Changing a minibinder against a DUF1573 protein

The binder covers a patch of beta strands and neighbouring loops on its target, a DUF1573 domain-containing protein from Hydrotalea. This surface mixes aromatic, polar and charged side chains.

Target sequence: MNKVKRNGSMLFAAFLILLLGSCNNQSNKNPYENHLGIRPATIAQLDTTNYTTIQWQDTITHLGHLFYGDTILINYSFKNTGNGPLYLTEVRPGCGCTVADYPRNAILPGNSGILQAKYTTEGFPGPVKKYITVKSNTSNGIFHQLQFDATLSKDSLPHKNKIYIK

Starting binder, 84 residues: GVSVDKDANLIINFRGETFRFNLEDSDDQFDFMDFLQDVSEEDARRIMREARREARRQGVDIDELFFFENDEEMDEFIRQMFRN

The two are predicted to dock like this:
């Protein structure tokens, strides 16, 4: 009678270690929440030893040929690819565009967010290039440049002003 | 020319104009980023290299501000700024 004994205690201990590793999901907690009187993003920016990482889907949008009087909404998608909470701690548009929206709260590990720029076509005809500077608590770069370009024409046939989402 | 003083002021003489950015001031950090975007890639790379060298001479850690670990990360940062 040949008995193949499998050590159930060793498999059980290995299984428990894997479960403890899985249940120890520290990345779902935001350690900067509940700080009284101090913005969590400010604390996260100063805490350089606990920076996370960010990945932008695309940082350049080519809008092509545009006529005056239109509004363009441009989405820049990003993901928290690190192990800590991600903040876009400060966002500044360059001259001639605005930031319509961006997440002010933490983006937890593995989650995504969208920064939306708003561009109303006006100014001199010809090529334009605009940028938005983003500051974040990220070790793969604290500053990130988002860009879009277009070619503007003043002379257009009568039309309703349009809103585009790119 | 580019210089950095011990109070972390970055002073740039470029095409007959003088630009001044305090590298410890958040608004001036963004203004410096805008300045770099408004010049050529070659000029931005040269100015950043000179600023990093002068900051080191003064004990001002510009690489910590931009989180650069080496020259290649600085070069990639500039390249990303000007990509098409």
């Amino acid at each position: 009678m040949n008995k193949v004994k499998r050590n159930g205690s060793m498999l059980f201990a290995a299984f428990l270690i894997l479960l403890l590793g899985s249940c120890n999901n520290q990345s779902n907690k935001n350690p900067y929440e509940n700080h009284l009187g101090i913005r969590p993003a400010t604390i996260a920016q100063l805490d350089t030893t606990n920076y996370t990482t960010i990945q932008w889907q695309d940082t350049i949008t080519h809008l092509g040929h545009l006529f005056y009087g239109d509004t363009i909404l441009i989405n820049y998608s990003f993901k928290n690819t690190g192990n800590g909470p991600l903040y876009l701690t400060e966002v500044r548009p360059g001259c001639g565009c605005t930031v319509a929206d961006y997440p002010r709260n933490a983006i937890l590990p593995g989650n995504s967010g969208i920064l939306q720029a708003k561009y109303t076509t006006e100014g001199f005809p010809g090529p334009v290039k605009k940028y938005i500077t983003v500051k974040s608590n990220t070790s793969n770069g604290i500053f990130h440049q988002l860009q879009f370009d277009a070619t503007l024409s003043k002379d257009s046939l009568p039309h309703k002003n349009k809103i585009y989402i790119k | 020319g580019v210089s950095v003083d011990k109070d972390a002021n970055l002073i740039i003489n470029f095409r007959g104009e003088t630009f001044r950015f305090n590298l410890e001031d958040s608004d001036d950090q963004f203004d410096f980023m805008d300045f770099l975007q408004d010049v050529s890639e070659e000029d931005a790379r040269r100015i950043m290299r000179e600023a990093r060298r002068e900051a080191r001479r003064q004990g001002v850690d510009i690489d910590e501000l931009f989180f650069f670990e080496n020259d290649e990360e600085m070069d990639e940062f500039i390249r990303q700024m000007f990509r098409n």

The binder's first helix lies across the target's E90, R92, Y131, T133, K135 and F143, with further contacts coming from helices 3 and 4 and from loops. All structures and binding changes here are computed, and none has been confirmed by measurement. Each variant alters the binder and is compared with the reference, the best design up to that point.

1. How does F30W look for binding? Prediction: Poor; binding deteriorates. F30, in the binder's first helix, rests against the target's E90, R92, T133, K135 and F143. Tryptophan gives no dependable model of the complex, perhaps because its larger ring does not fit among these neighbours. F30 stays.

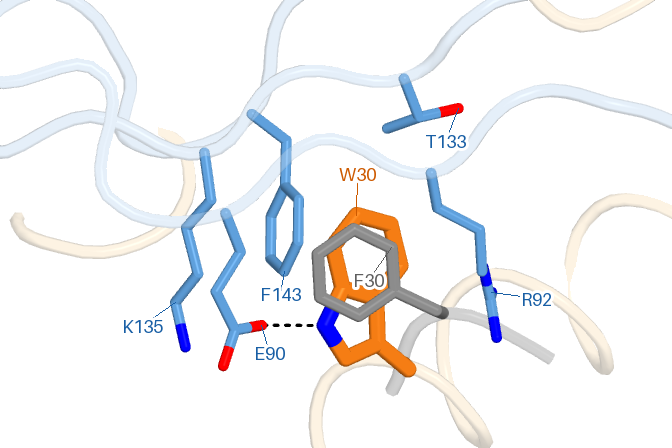
F30W beside the target's E90, R92, T133, K135 and F143, with the old side chain gray, the new one orange and target residues blue. In every panel, a dashed line is a polar contact in that particular model; the text counts only contacts that most of the models share.

2. Does R83S strengthen or weaken the complex? Prediction: It weakens it. From the loop at the binder's end, R83 hydrogen-bonds to the target's T59 and leans on I60. With serine, the binder's placement becomes uncertain. The short side chain probably cannot reach these partners, and arginine is retained.

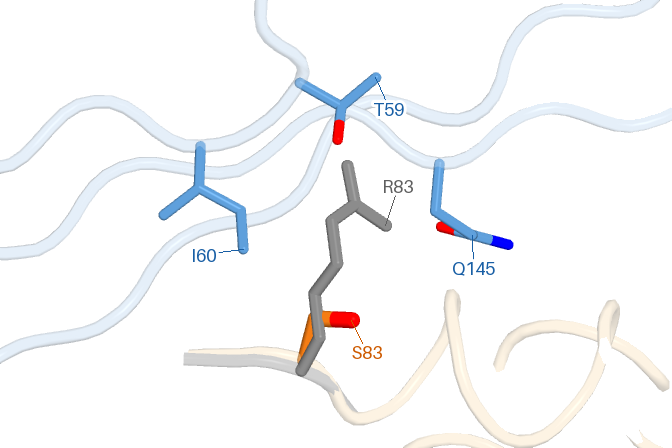
R83S with the target's T59, I60 and Q145.

3. Rate L65F: helps, hurts, or neutral? Prediction: It hurts. L65, in helix 3, is one of several binder residues gathered around the target's F143. Phenylalanine is also hydrophobic, yet yields no reliable binding arrangement. Its rigid ring may crowd an already occupied space, so leucine stays.

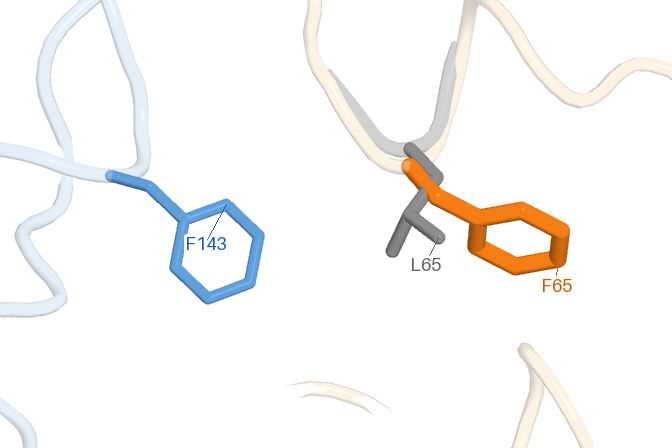
L65F, laid onto the earlier design's pose, near the target's F143.

4. Were the binder to carry F30L, how would it fare? Prediction: Likely far worse than the reference. The fit against the target's E90, R92, T133, K135 and F143 gives way to an uncertain pose. Leucine keeps the hydrophobic character but lacks the broad, flat face that presumably lets phenylalanine meet them all. The change is dropped.

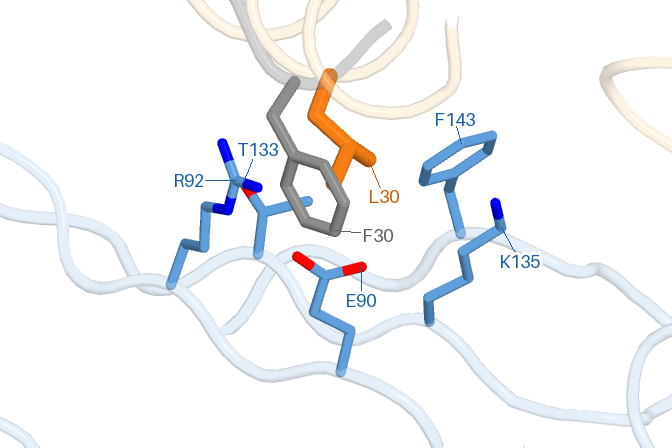
F30L, overlaid on the earlier pose, with the target's E90, R92, T133, K135 and F143.

5. How does Q37N look for binding? Prediction: Promising; binding improves. In helix 1, Q37 lies against the target's Y131 and Q145 and hydrogen-bonds to the latter. Asparagine, one carbon shorter, gives up the packing on Q145 but keeps that bond and the Y131 contact. The binder's D34 also gains a hydrogen bond to Y131, suggesting that the shorter amide lets the helix settle more favorably. This variant becomes the reference.

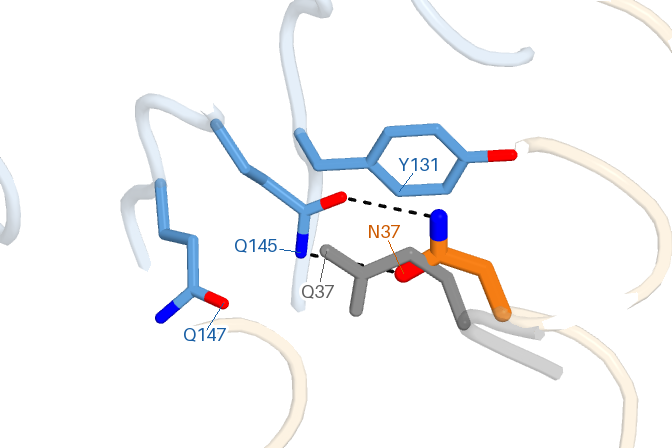
Q37N with the target's Y131, Q145 and Q147.

6. Does Q80E strengthen or weaken the complex? Prediction: It does neither. Q80, in helix 4, only grazes the target's Q147, and glutamate brushes Q147 and T59 just as lightly. A side chain so little engaged seems able to take a charge without consequence. The reference keeps Q80.

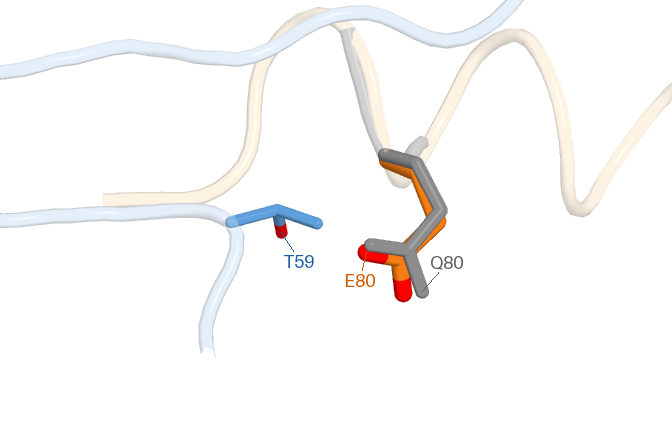
Q80E near the target's T59, with the old binder laid onto the new pose.

7. Rate E64A: helps, hurts, or neutral? Prediction: Neutral. E64, in helix 3, skims the target's T48 and I142, while alanine skims only I142. The binder's Q80 gains a backbone hydrogen bond to the target's Q147, without evident benefit. The glutamate appears to contribute little, and the reference is unchanged.

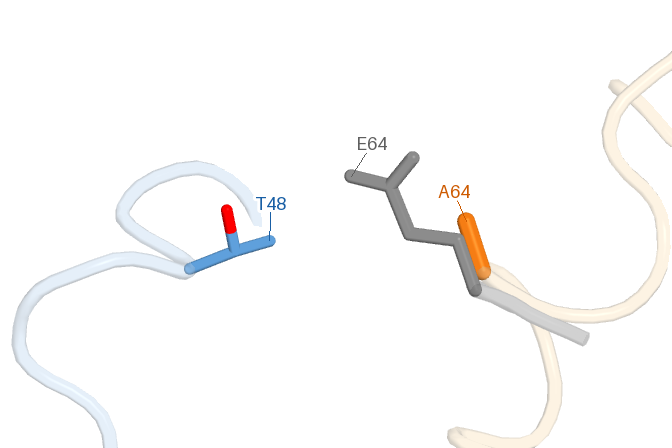
E64A near the target's T48.

8. Were the binder to carry S26Q, how would it fare? Prediction: Likely much worse than the reference. S26, in helix 1, hydrogen-bonds to the target's E90 and K135. Glutamine can form such bonds in principle, but here no convincing complex emerges. The gap probably suits a small hydroxyl group and leaves no room for a longer side chain. Serine stays.

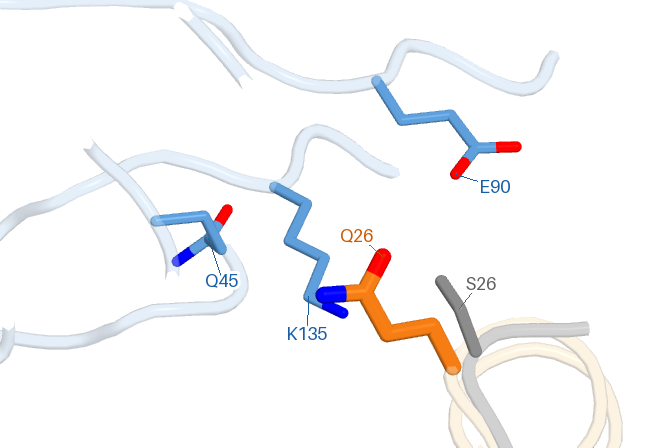
S26Q, superimposed on the earlier pose, with the target's Q45, E90 and K135.

9. How does F67E look for binding? Prediction: Poor; binding declines. F67, in a binder loop, nestles against the target's Y51, S139 and I142. Glutamate keeps only the I142 contact, and a new backbone hydrogen bond from the binder's Q80 to the target's Q147 does not compensate. The likely cost is packing lost without a local replacement, along with a charge that finds no partner. The change is not kept.

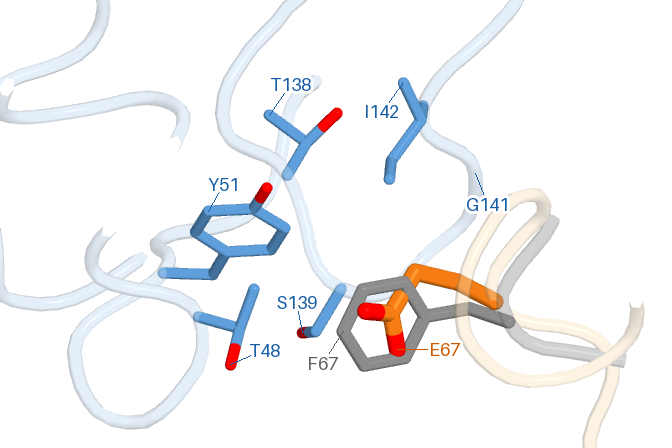
F67E with the target's T48, Y51, T138, S139, G141 and I142.

10. Does N37F strengthen or weaken the complex? Prediction: It weakens it. N37 touches the target's Y131 and hydrogen-bonds to Q145. Phenylalanine spreads across K129, Y131 and Q145, but its ring cannot make that bond. Both amides tried here make it, which suggests that polar pairing is worth more than extra contact area. N37 remains.

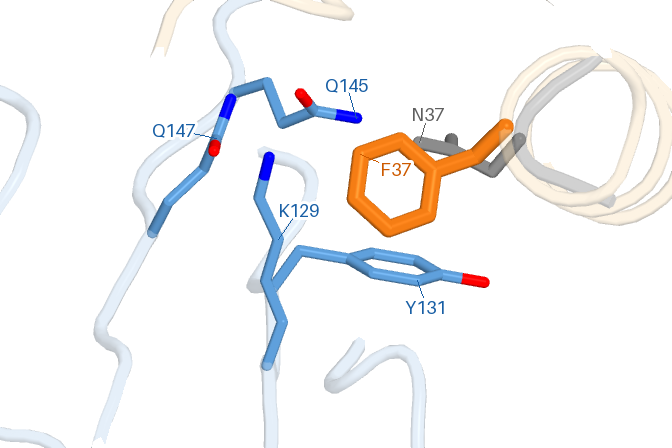
N37F with the target's K129, Y131, Q145 and Q147.

11. Rate M81Y: helps, hurts, or neutral? Prediction: It hurts badly. In the reference, M81 of helix 4 makes a backbone hydrogen bond to the target's Q145. Tyrosine presses against Q145, the backbone bond moves to Q147, and the binder shifts. In helix 1, M33 loses its contact with the target's T133 and D34 its bond to Y131. Accommodating the ring apparently disturbs the wider interface, so methionine stays.

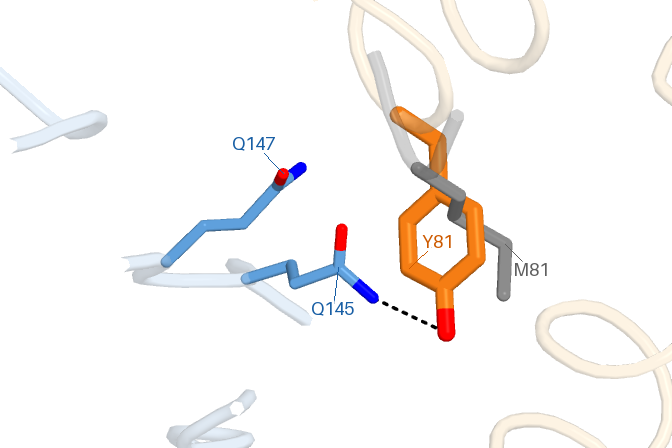
M81Y with the target's Q145 and Q147.

12. Were the binder to carry F30L now that it has N37, how would it fare? Prediction: Likely far worse than the reference. F30 still lies against the target's E90, R92, T133, K135 and F143, and leucine again leaves the pose unresolved. The improvement further along the helix does not seem to make up for the missing ring. F30 is retained.

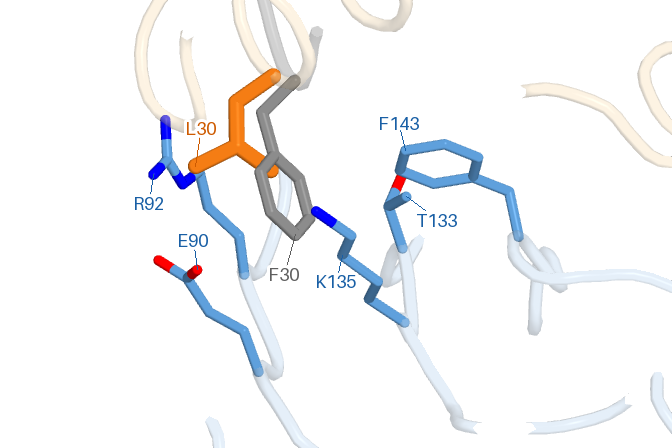
F30L in the N37 binder, laid onto the earlier pose, with the target's E90, R92, T133, K135 and F143.

13. How does F30Y look for binding? Prediction: Very poor; binding deteriorates sharply. Tyrosine adds only a hydroxyl to the ring that sits among the target's E90, R92, T133, K135 and F143, yet no trustworthy pose results. The ring's tip may have no space for a polar group, so aromatic character alone seems insufficient. The change is discarded.

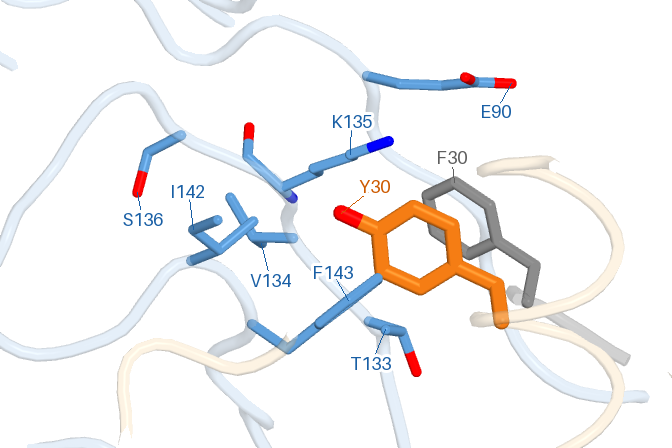
F30Y, overlaid on the earlier pose, with target residues including E90, T133, K135 and F143.

14. Does F30R strengthen or weaken the complex? Prediction: It weakens it greatly. Arginine might pair with the target's E90, but it also brings positive charge toward R92 and K135 and removes the ring beside F143. The complex cannot be modelled with confidence. Together, the substitutions here point to a site that needs phenylalanine's particular size, shape and nonpolar surface. F30 stays.

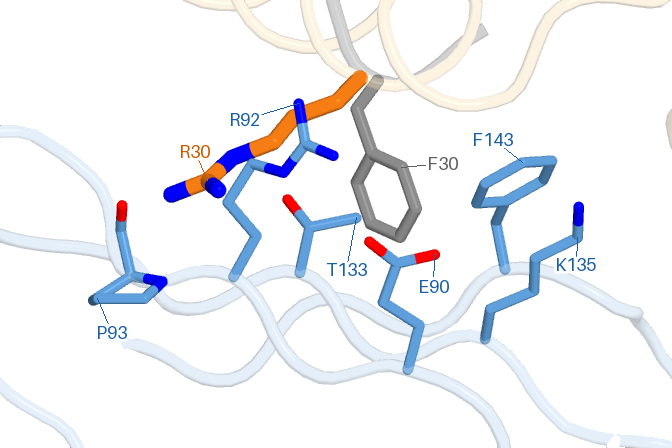
F30R, superimposed on the earlier pose, with the target's E90, R92, P93, T133, K135 and F143.

15. Rate M74V: helps, hurts, or neutral? Prediction: It helps greatly. Neither methionine nor valine at this helix 4 position makes lasting contact with the target. Elsewhere, the binder's L65 leaves the target's F143, and its Q80 gains the backbone bond to Q147 also seen with E64A and F67E, so the contacts do not explain the gain. Altered packing within the binder is one possibility. This variant becomes the reference.

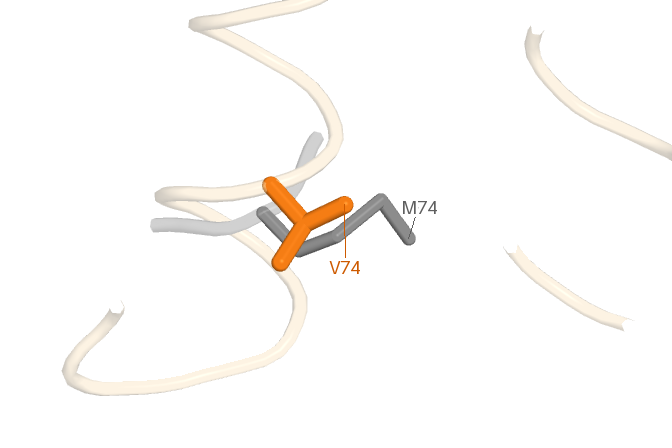
M74V, with no target residue close enough to be drawn.

16. Were the binder to carry F67A, how would it fare? Prediction: Likely better than the reference. F67 now touches the target's K3, T48, Y51, S139 and I142. Alanine touches just S139 and G141, but adds a hydrogen bond between its backbone and that of G141. A small, uncharged side chain may let the two loops draw together, supplying a replacement for the ring's packing that glutamate does not. The change is kept.

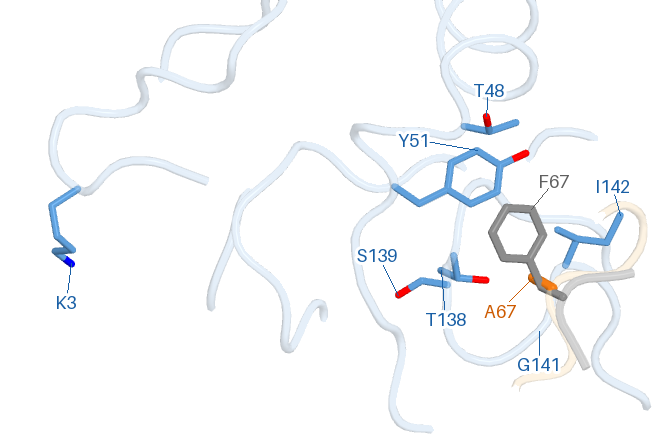
F67A with the target's K3, T48, Y51, T138, S139, G141 and I142.

The best design overall carries Q37N/F67A/M74V. It is predicted to bind far better than the starting binder, with a confidently modelled interface.

Final sequence: GVSVDKDANLIINFRGETFRFNLEDSDDQFDFMDFLNDVSEEDARRIMREARREARRQGVDIDELFAFENDEEVDEFIRQMFRN

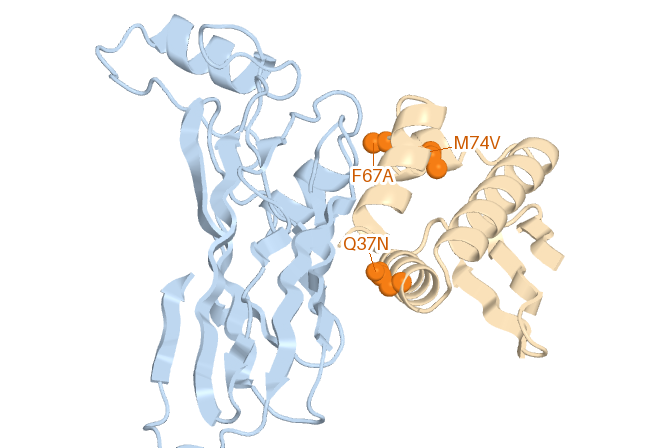
The whole final complex, with the target pale blue, the binder pale orange and side chains that differ from the start as orange spheres.

For this target, the predictions favor an interface built on the binder's first helix. Position 30 wants phenylalanine, since larger, smaller, more polar and charged replacements all fare worse. Position 26 suits a small serine bonding to the target's E90 and K135, and position 37 a short amide bonding to its Q145. In the final model, the binder's D27 and D31 form salt bridges with the target's R92, and its D34 bonds to Y131. The binder's Q29, M33, F66 and F77 join F30 around the target's F143, although these supporting residues were not varied.

Beyond that helix, the predictions favor alanine at binder position 67, close to the target's G141, a long arginine at 83 reaching the target's T59 and I60, and valine at 74, away from the interface. Binder positions 64 and 80 tolerate the changes tried. The changes to avoid are aromatic rings at 37, 65 or 81, glutamine at 26, glutamate at 67, serine at 83, and the loss of phenylalanine at 30.